Side-chain swaps in an antibody Fv against a tRNA ligase B5 domain

The target was the B5 domain of the phenylalanine--tRNA ligase beta subunit from Thiobacillus denitrificans.

Target sequence: PRREPIELRLSRLRRVAGVELGADQVIRDLAALGCVVEQADERLVVTPPSFRFDLAIEEDLIEEAVRLFGYDRIPA

Starting Fv, with heavy chain (HC) and light chain (LC) each numbered sequentially: VH: EVQLVQSGAEVKKPGESLKISCKGSGYTFKYHSIGWVRQMPGKGLEWMGIIFLYQSVIRYSPSFQGQVTISADKSISTAYLQWSSLKASDTAMYYCARPVFVSVDGPKNIWGQGTMVTVSS VL: DIQMTQSPSTLSASVGDRVTITCRASQSISSYLAWYQQRPGKAPKLLIYKASSLQSGVPSRFSGSGSGTEFTLTISSLQPDDFATYYCQHYDYSTQIATFGQGTKVEIK

This is the structural model for those sequences.
């Protein structure tokens, strides 16, 4: 079975997260999860790894990106 | 202006090594992928493989796995295709391209001008 | 492996003709298919993506249709600039491997 790519709108992600997230940060975080990520203008086209069945729609990626952003901001 | 500029034509002998380049400009090179396409004289287009620059992921078509090496240097916005030992059958035009990937509106599909590689004794 | 087969291999036509080129996939590829035009001595140019979406700047006489295993590129009224070779291409998001059809050369009659 083929894995469908997921489109992630950077503007929507920024709106949900409430902060400015650069494409570089988002691509890095998703790549660290094992995703293959391509940028198409203001959108990312994301293919999750085969074992991440929980990542199926844009909202799933937004949740992961917001979680990873919060993790990176944990004070020392 | 968004463009991909490839290195110049090459005339080589069998057994020699070769590395050709594809330099991107006018966009943020590292966020995108570069595919390589071979076209033998008088023949059709053949997909060779792709590199996703930020992730450093490389995927080869089965017939090219082990035959060529795809690489990149993100600091100078350049992707490479290289052979360790050329064969006469490697004589072809080689294109780099930002391939069409998606269901999204109008992705920028950009092709380099091509690099002619001639391998003959 | 997914194979892409185009027909016909060569087609002779006159300016003004309606031209139809088909591409068949060896298994279902949904709508992940593109059409390219290549003029002699030039790099390929994208015409259609996602089976039926017209690329910006491409004349409206070009259209694509199909899904699953069978796809069609149509040129409604052939123009002098349209004498070229046309390729279908499938990109598999699961493997990140693309496959071209063997091409269809459209020649002046």
């Amino acid at each position: 079975p083929r894995r469908e790519p997921i489109e992630l709108r950077l503007s929507r992600l920024r709106r949900v997260a409430g902060v400015e997230l650069g494409a570089d940060q988002v691509i890095r975080d998703l790549a660290a999860l094992g995703c293959v990520v391509e940028q198409a203008d203001e959108r990312l086209v994301v293919t999750p790894p085969s074992f991440r069945f929980d990542l199926a729609i844009e909202e799933d990626l937004i949740e992961e990106a917001v979680r990873l952003f919060g993790y990176d901001r944990i004070p020392a | 202006e968004v463009q991909l500029v490839q290195s110049g034509a090459e005339v080589k002998k069998p057994g020699e090594s070769l590395k050709i380049s594809c330099k991107g400009s006018g966009y943020t090179f590292k966020y995108h992928s570069i595919g390589w396409v071979r076209q033998m004289p008088g023949k059709g287009l053949e997909w060779m493989g792709i590199i996703f620059l930020y992730q450093s992921v490389i995927r080869y078509s089965p017939s090219f796995q082990g035959q060529v090496t795809i690489s990149a240097d993100k600091s100078i916005s350049t992707a490479y295709l290289q052979w360790s030992s050329l064969k006469a059958s490697d004589t072809a035009m080689y294109y780099c391209a930002r391939p069409v990937f998606v269901s999204v509106d109008g992705p920028k599909n950009i092709w380099g001008q091509g690099t002619m590689v001639t391998v003959s004794s | 492996d997914i194979q892409m087969t185009q027909s016909p291999s060569t087609l002779s036509a006159s300016v003004g003709d309606r031209v139809t080129i088909t591409c068949r996939a060896s298994q279902s590829i949904s709508s992940y298919l593109a059409w390219y035009q290549q003029r002699p001595g030039k790099a390929p140019k994208l015409l259609i993506y996602k089976a039926s979406s017209l690329q910006s700047g491409v004349p409206s006489r070009f259209s694509g249709s199909g899904s699953g295993t069978e796809f069609t590129l149509t040129i409604s009224s052939l123009q002098p600039d349209d004498f070229a070779t046309y390729y279908c291409q499938h990109y598999d998001y699961s493997t990140q491997i693309a496959t071209f059809g063997q091409g269809t050369k459209v020649e002046i009659k």

All structures and binding outcomes here were predicted by modeling the complex, and none was measured.

The first variant was HC Y54→W + LC S28→K. HC Y54, in CDR-H2, lay against D24, I27 and R28 of a target helix and hydrogen-bonded to R28, while LC S28 grazed target R2. Predicted binding was severely impaired. The complex could not be modeled reliably. Tryptophan may have been too bulky for the helix surface, or lysine may have been repelled by R2.

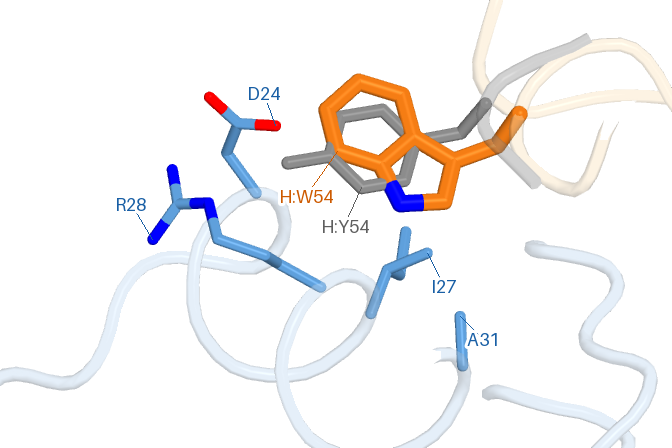
HC Y54→W beside target D24, I27, R28 and A31, with the old side chain gray, the new one orange and target residues blue. In every panel, a dashed line is a polar contact in that particular model; only those that persist from model to model count as bonds in the text.

Next came HC K108→G + LC S94→V. HC K108 brushed target D41, and LC S94, in CDR-L3, hydrogen-bonded to the backbone of target R3. The predicted outcome was a large loss of affinity, with no trustworthy placement of the Fv. Valine has no hydroxyl to keep that bond, although glycine could also have loosened CDR-H3.

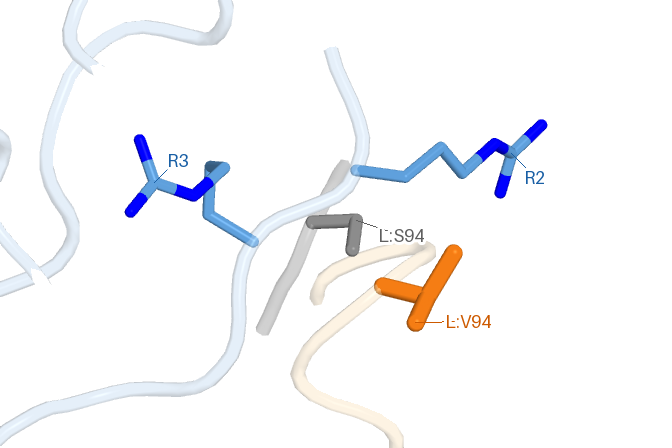
LC S94→V beside target R2 and R3.

HC Y54→R + LC Y91→W replaced the tyrosine on the target helix and another that only skimmed target R2. The pair made the Fv bind far worse in the prediction, and its position was uncertain. Arginine would have put a positive charge near target R28 in place of a ring covering I27, but the larger LC residue could not be excluded as the cause.

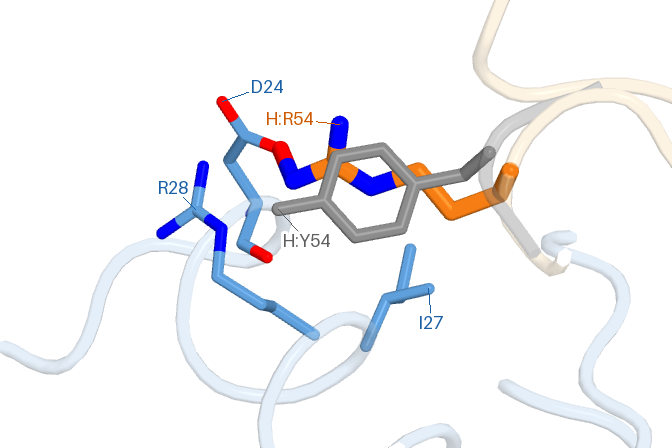
HC Y54→R beside target D24, I27 and R28.

LC H90→Q + LC Y93→I changed two CDR-L3 residues. LC H90 had slight contact with target R2, and LC Y93 rested on target P5. Affinity probably sank far below that of the working design, still the starting Fv. No dependable complex emerged. Aromatic rings stack well on proline, and branched isoleucine may have been a poor substitute.

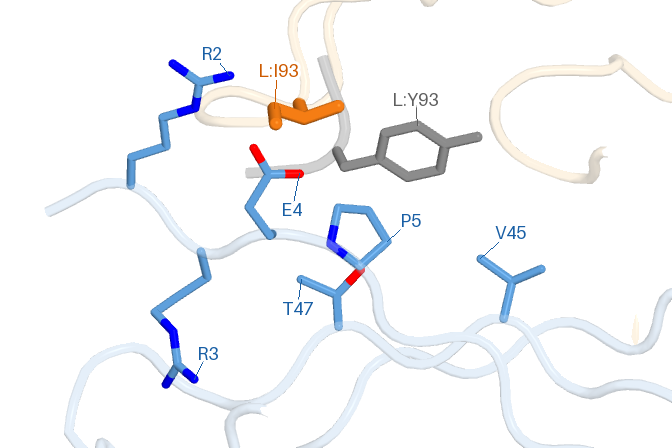
LC Y93→I beside target R2 to P5, V45 and T47.

In HC Y54→F + LC S31→N, the HC swap removed the hydroxyl that bonded to target R28, while LC S31 had no regular contact. The pair was predicted to benefit binding and became the working design. HC F54 still covered target D24, I27 and R28, and LC N31 stayed clear of the target. The ring therefore seemed to matter more than the hydrogen bond, though neither swap was tried alone.

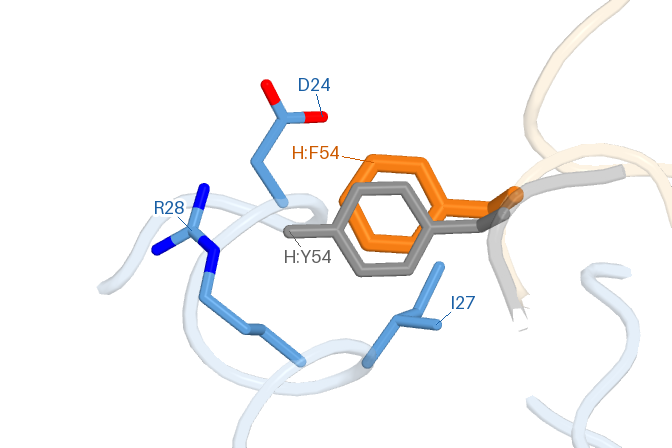
HC Y54→F beside target D24, I27 and R28.

LC S28→G + LC Y93→L altered the serine at the edge of target R2 and the tyrosine on target P5. Modeled binding strength shrank sharply, and the Fv had no well-defined placement. A second aliphatic residue faring badly at LC 93 suggested that P5 wanted a flat ring, although a more flexible CDR-L1 was another possible cause.

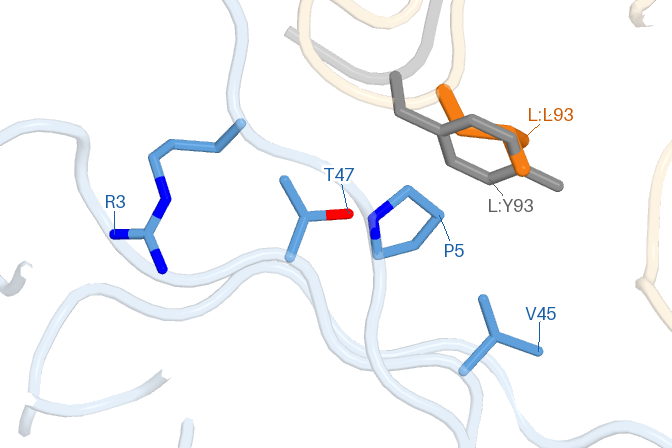
LC Y93→L beside target R3, P5, V45 and T47.

HC Y31→K + HC F54→L replaced both rings on the target helix. HC Y31, in CDR-H1, touched target A23, D24, I27 and Q39, hydrogen-bonding to D24 and, backbone to backbone, to Q39. HC F54 spanned target D24, I27 and R28. Predicted binding was impaired. HC K31 made only a salt bridge to D24, and HC L54 no longer reached R28. HC H32 lost target Q39, and HC S33 lost its bond to target E38. New contacts elsewhere, with target E38, R43 and V45, apparently did not repay the reduced cover of the helix and strand.

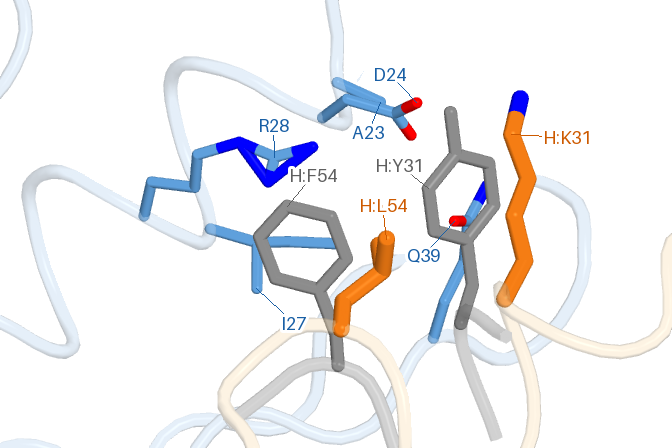
HC Y31→K + HC F54→L beside target A23, D24, I27, R28 and Q39.

The next variant was HC S33→M + HC R98→M. HC S33 hydrogen-bonded to target E38 through both side chain and backbone, whereas HC R98 made no lasting contact. The prediction was a steep loss of affinity, without a credible bound arrangement. Methionine probably crowded the carboxylate while offering no side-chain donor, and losing the arginine may have disturbed the base of CDR-H3.

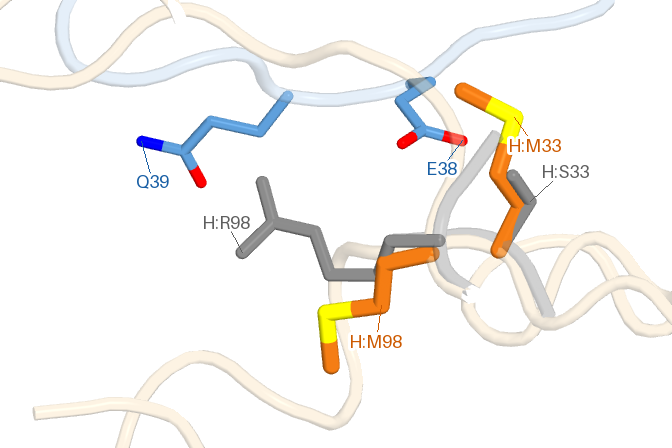
HC S33→M + HC R98→M near target E38 and Q39, with the variant laid onto the earlier design's pose.

HC P99→G + HC F101→A trimmed CDR-H3, where the proline had no consistent contact and the phenylalanine leaned on target E38. These swaps made the Fv bind better in the model and were carried forward. Both new residues only brushed E38. Removing a hydrophobic ring from beside a charge may have helped, as may a freer loop backbone.

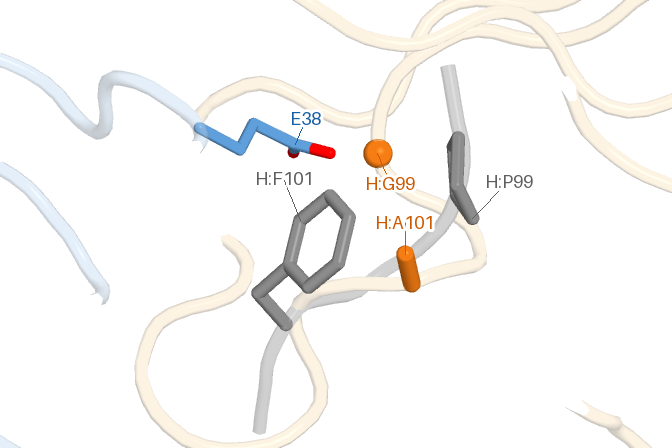
HC F101→A + HC P99→G near target E38, with the old binder laid onto the new pose.

HC F54→S + LC Y93→W shrank the residue on target D24, I27 and R28 and enlarged the one on target P5. Affinity probably fell well below that of the working design. HC S54 scarcely reached I27, while LC W93 kept P5 and added target V45. HC Y31 lost its bond to D24, and LC Y32 slipped off P5. Uncovering the helix was a likely cost, but tryptophan may also have displaced its neighbor.

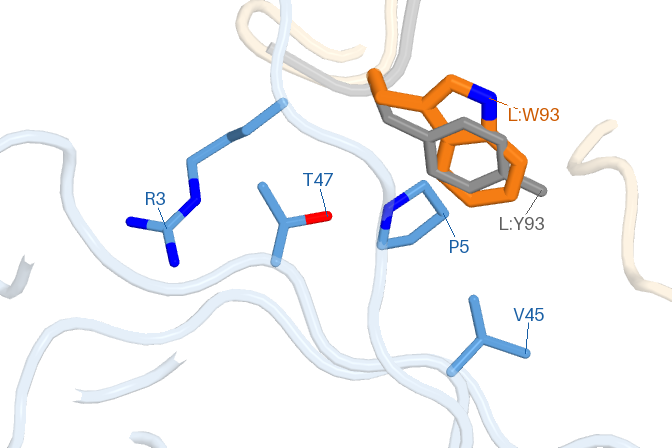
LC Y93→W beside target R3, P5, V45 and T47.

In HC L53→P + HC D105→S, the CDR-H2 leucine had no steady hold on the target, and the CDR-H3 aspartate formed a salt bridge with target R43. The pair was computed to be beneficial and joined the working design. HC S105 lightly touched target E7, A40, R43 and V45. HC P53 made no regular contact, but nearby HC Q55 gained a bond to the target C35 backbone and contact with V36. Proline may have set CDR-H2 in a better shape, and serine may have eased repulsion from E7.

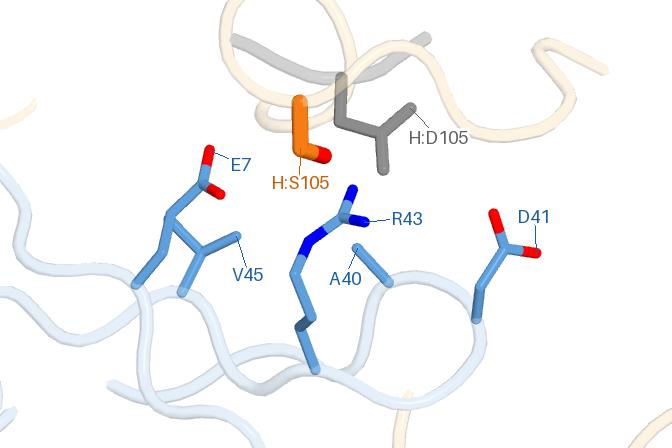
HC D105→S beside target E7, A40, D41, R43 and V45.

HC Y31→N + HC H32→L + HC G99→H + LC H90→W followed. HC Y31 bridged the target helix and Q39, and HC H32 lay against Q39 and bonded to its backbone. HC G99 and LC H90 grazed target E38 and R2, respectively. Predicted binding strength persisted at about the same level, and the swaps were not kept. HC N31 left the helix but retained the backbone bond to Q39 and added another hydrogen bond there, while HC L32 covered E38 and Q39. The other two remained marginal. These strand contacts perhaps offset the losses, which included HC Q55 on target V37 and LC Y32 on target E4.

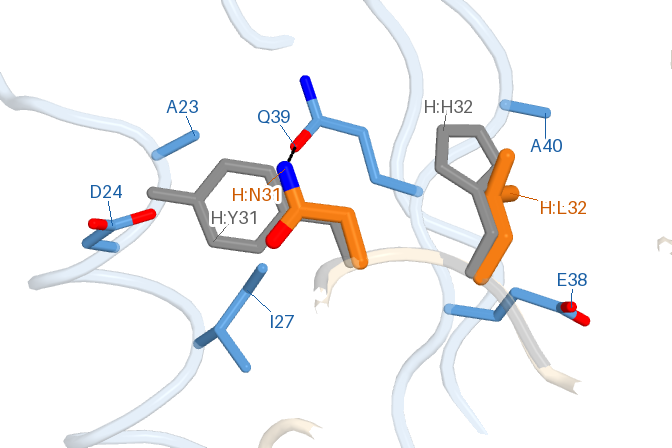
HC Y31→N + HC H32→L beside target A23, D24, I27, E38, Q39 and A40.

HC K30→A + HC P107→G removed a lysine paired with target D24 and a proline resting on target A40. Predicted binding was preserved, and the working design stood. HC A30 lost contact and HC G107 only skimmed A40 and D41. Bonds from HC Y31 to D24 and from HC Q55 to target C35 also disappeared. The contacts did not explain why this cost so little.

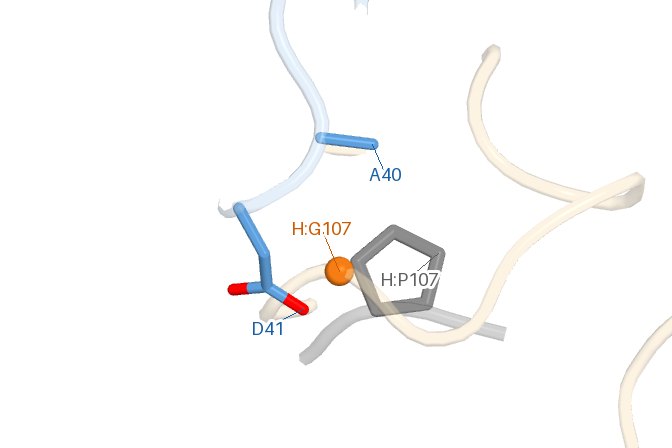
HC P107→G beside target A40 and D41.

HC S33→D + HC F54→W changed the serine bonded to target E38 and the ring on target D24, I27 and R28. The predicted outcome was a major loss of affinity, and the modeled complex was unreliable. Either swap could have been responsible, since aspartate would face another negative charge and tryptophan might again have been too large.

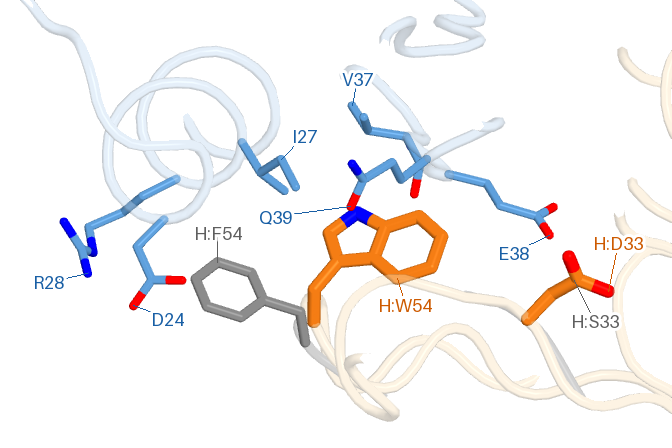
HC F54→W + HC S33→D near target D24, I27, R28, V37, E38 and Q39, with the variant laid onto the earlier design's pose.

In HC P107→A + LC Y32→R, the proline sat on target A40, and the CDR-L1 tyrosine lay over target E4 and P5 with a hydrogen bond to E4. The Fv was predicted to bind much as before, so neither swap was adopted. HC A107 kept A40, and LC R32 formed a salt bridge with E4 while still touching P5, though HC Q55 lost its packing on target V37. Arginine's long stem and charged tip apparently did both of the tyrosine's jobs.

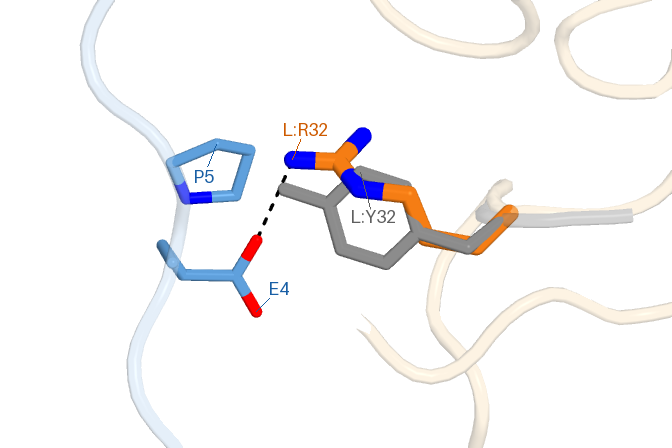
LC Y32→R beside target E4 and P5.

HC V57→I + HC V100→M + LC S28→Q + LC I97→R changed three residues without stable contacts, plus LC S28 at the fringe of target R2. Affinity probably rose above that of the working design, and all four were kept. Only HC I57, in CDR-H2, made steady contact, settling on target V36, while HC Q55 stopped packing on V37. The extra carbon plausibly extended the hydrophobic cover of V36, but its contribution was not isolated.

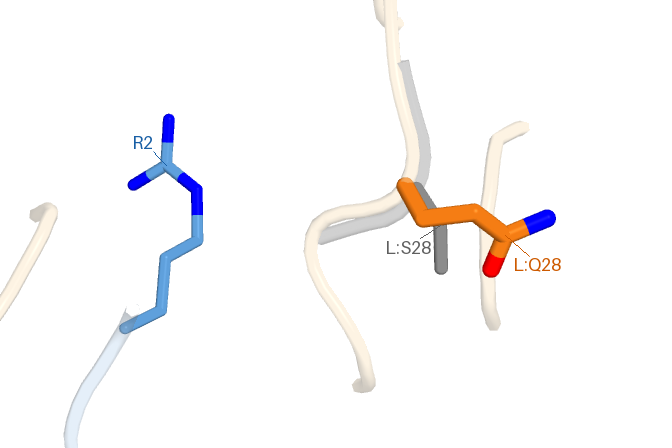
LC S28→Q beside target R2.

HC S33→D + HC I57→A replaced the serine bonded to target E38 and the isoleucine on target V36. The pair was predicted to be strongly detrimental, leaving no convincing complex. Both variants with aspartate at HC 33 had now fared badly, consistent with repulsion by E38, although alanine would also have covered less of V36.

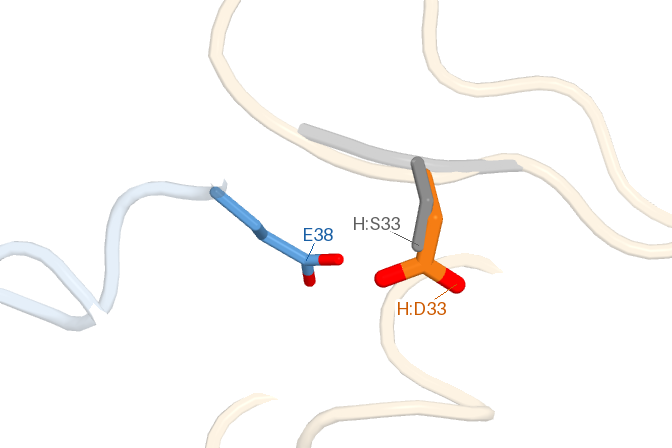
HC S33→D near target E38, with the variant laid onto the earlier design's pose.

The best design overall carried HC L53→P + Y54→F + V57→I + P99→G + V100→M + F101→A + D105→S, with LC S28→Q + S31→N + I97→R. Its interface was modeled with confidence, and it was predicted to bind far better than the starting Fv.

Final sequence: VH: EVQLVQSGAEVKKPGESLKISCKGSGYTFKYHSIGWVRQMPGKGLEWMGIIFPFQSIIRYSPSFQGQVTISADKSISTAYLQWSSLKASDTAMYYCARGMAVSVSGPKNIWGQGTMVTVSS VL: DIQMTQSPSTLSASVGDRVTITCRASQQISNYLAWYQQRPGKAPKLLIYKASSLQSGVPSRFSGSGSGTEFTLTISSLQPDDFATYYCQHYDYSTQRATFGQGTKVEIK

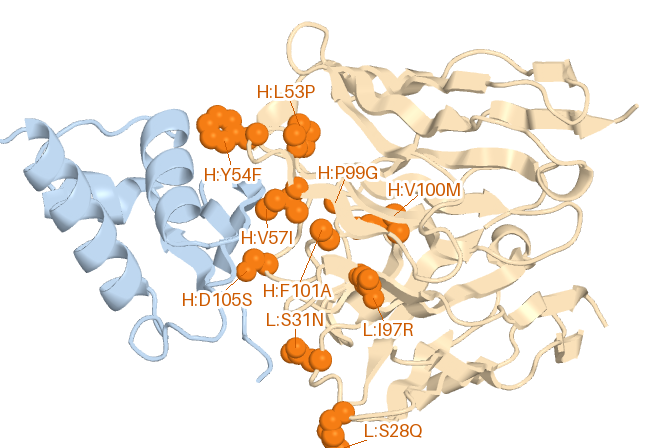
The whole final complex, with the target pale blue, the binder pale orange and side chains that differ from the start as orange spheres.

Because swaps always came in groups, the preferences at single positions remained inferences. On the target helix at D24, I27 and R28, the predictions favored a six-membered ring at HC 54, with phenylalanine in the best design. Variants with tryptophan, arginine, leucine or serine there all fared worse. Along the target's V36 to Q39 strand, they favored a small, neutral hydrogen-bond donor at HC 33 for E38, and disfavored acidic or long residues there. They also favored hydrophobic cover of V36 by HC F52 and I57, and bonds to the strand's backbone from HC 31 and Q55. Small residues suited HC 101 beside target E38 and HC 105 beside target E7.

At the target's N-terminal loop, the predictions favored keeping LC Y93 on P5 and LC S94 bonded to the R3 backbone, with either tyrosine or arginine at LC 32 for E4. The salt bridge from LC D92 to target R2 was never varied, while those to D24 and R43 appeared dispensable. Overall, the models favored well-fitted rings and backbone hydrogen bonds over extra bulk or charge.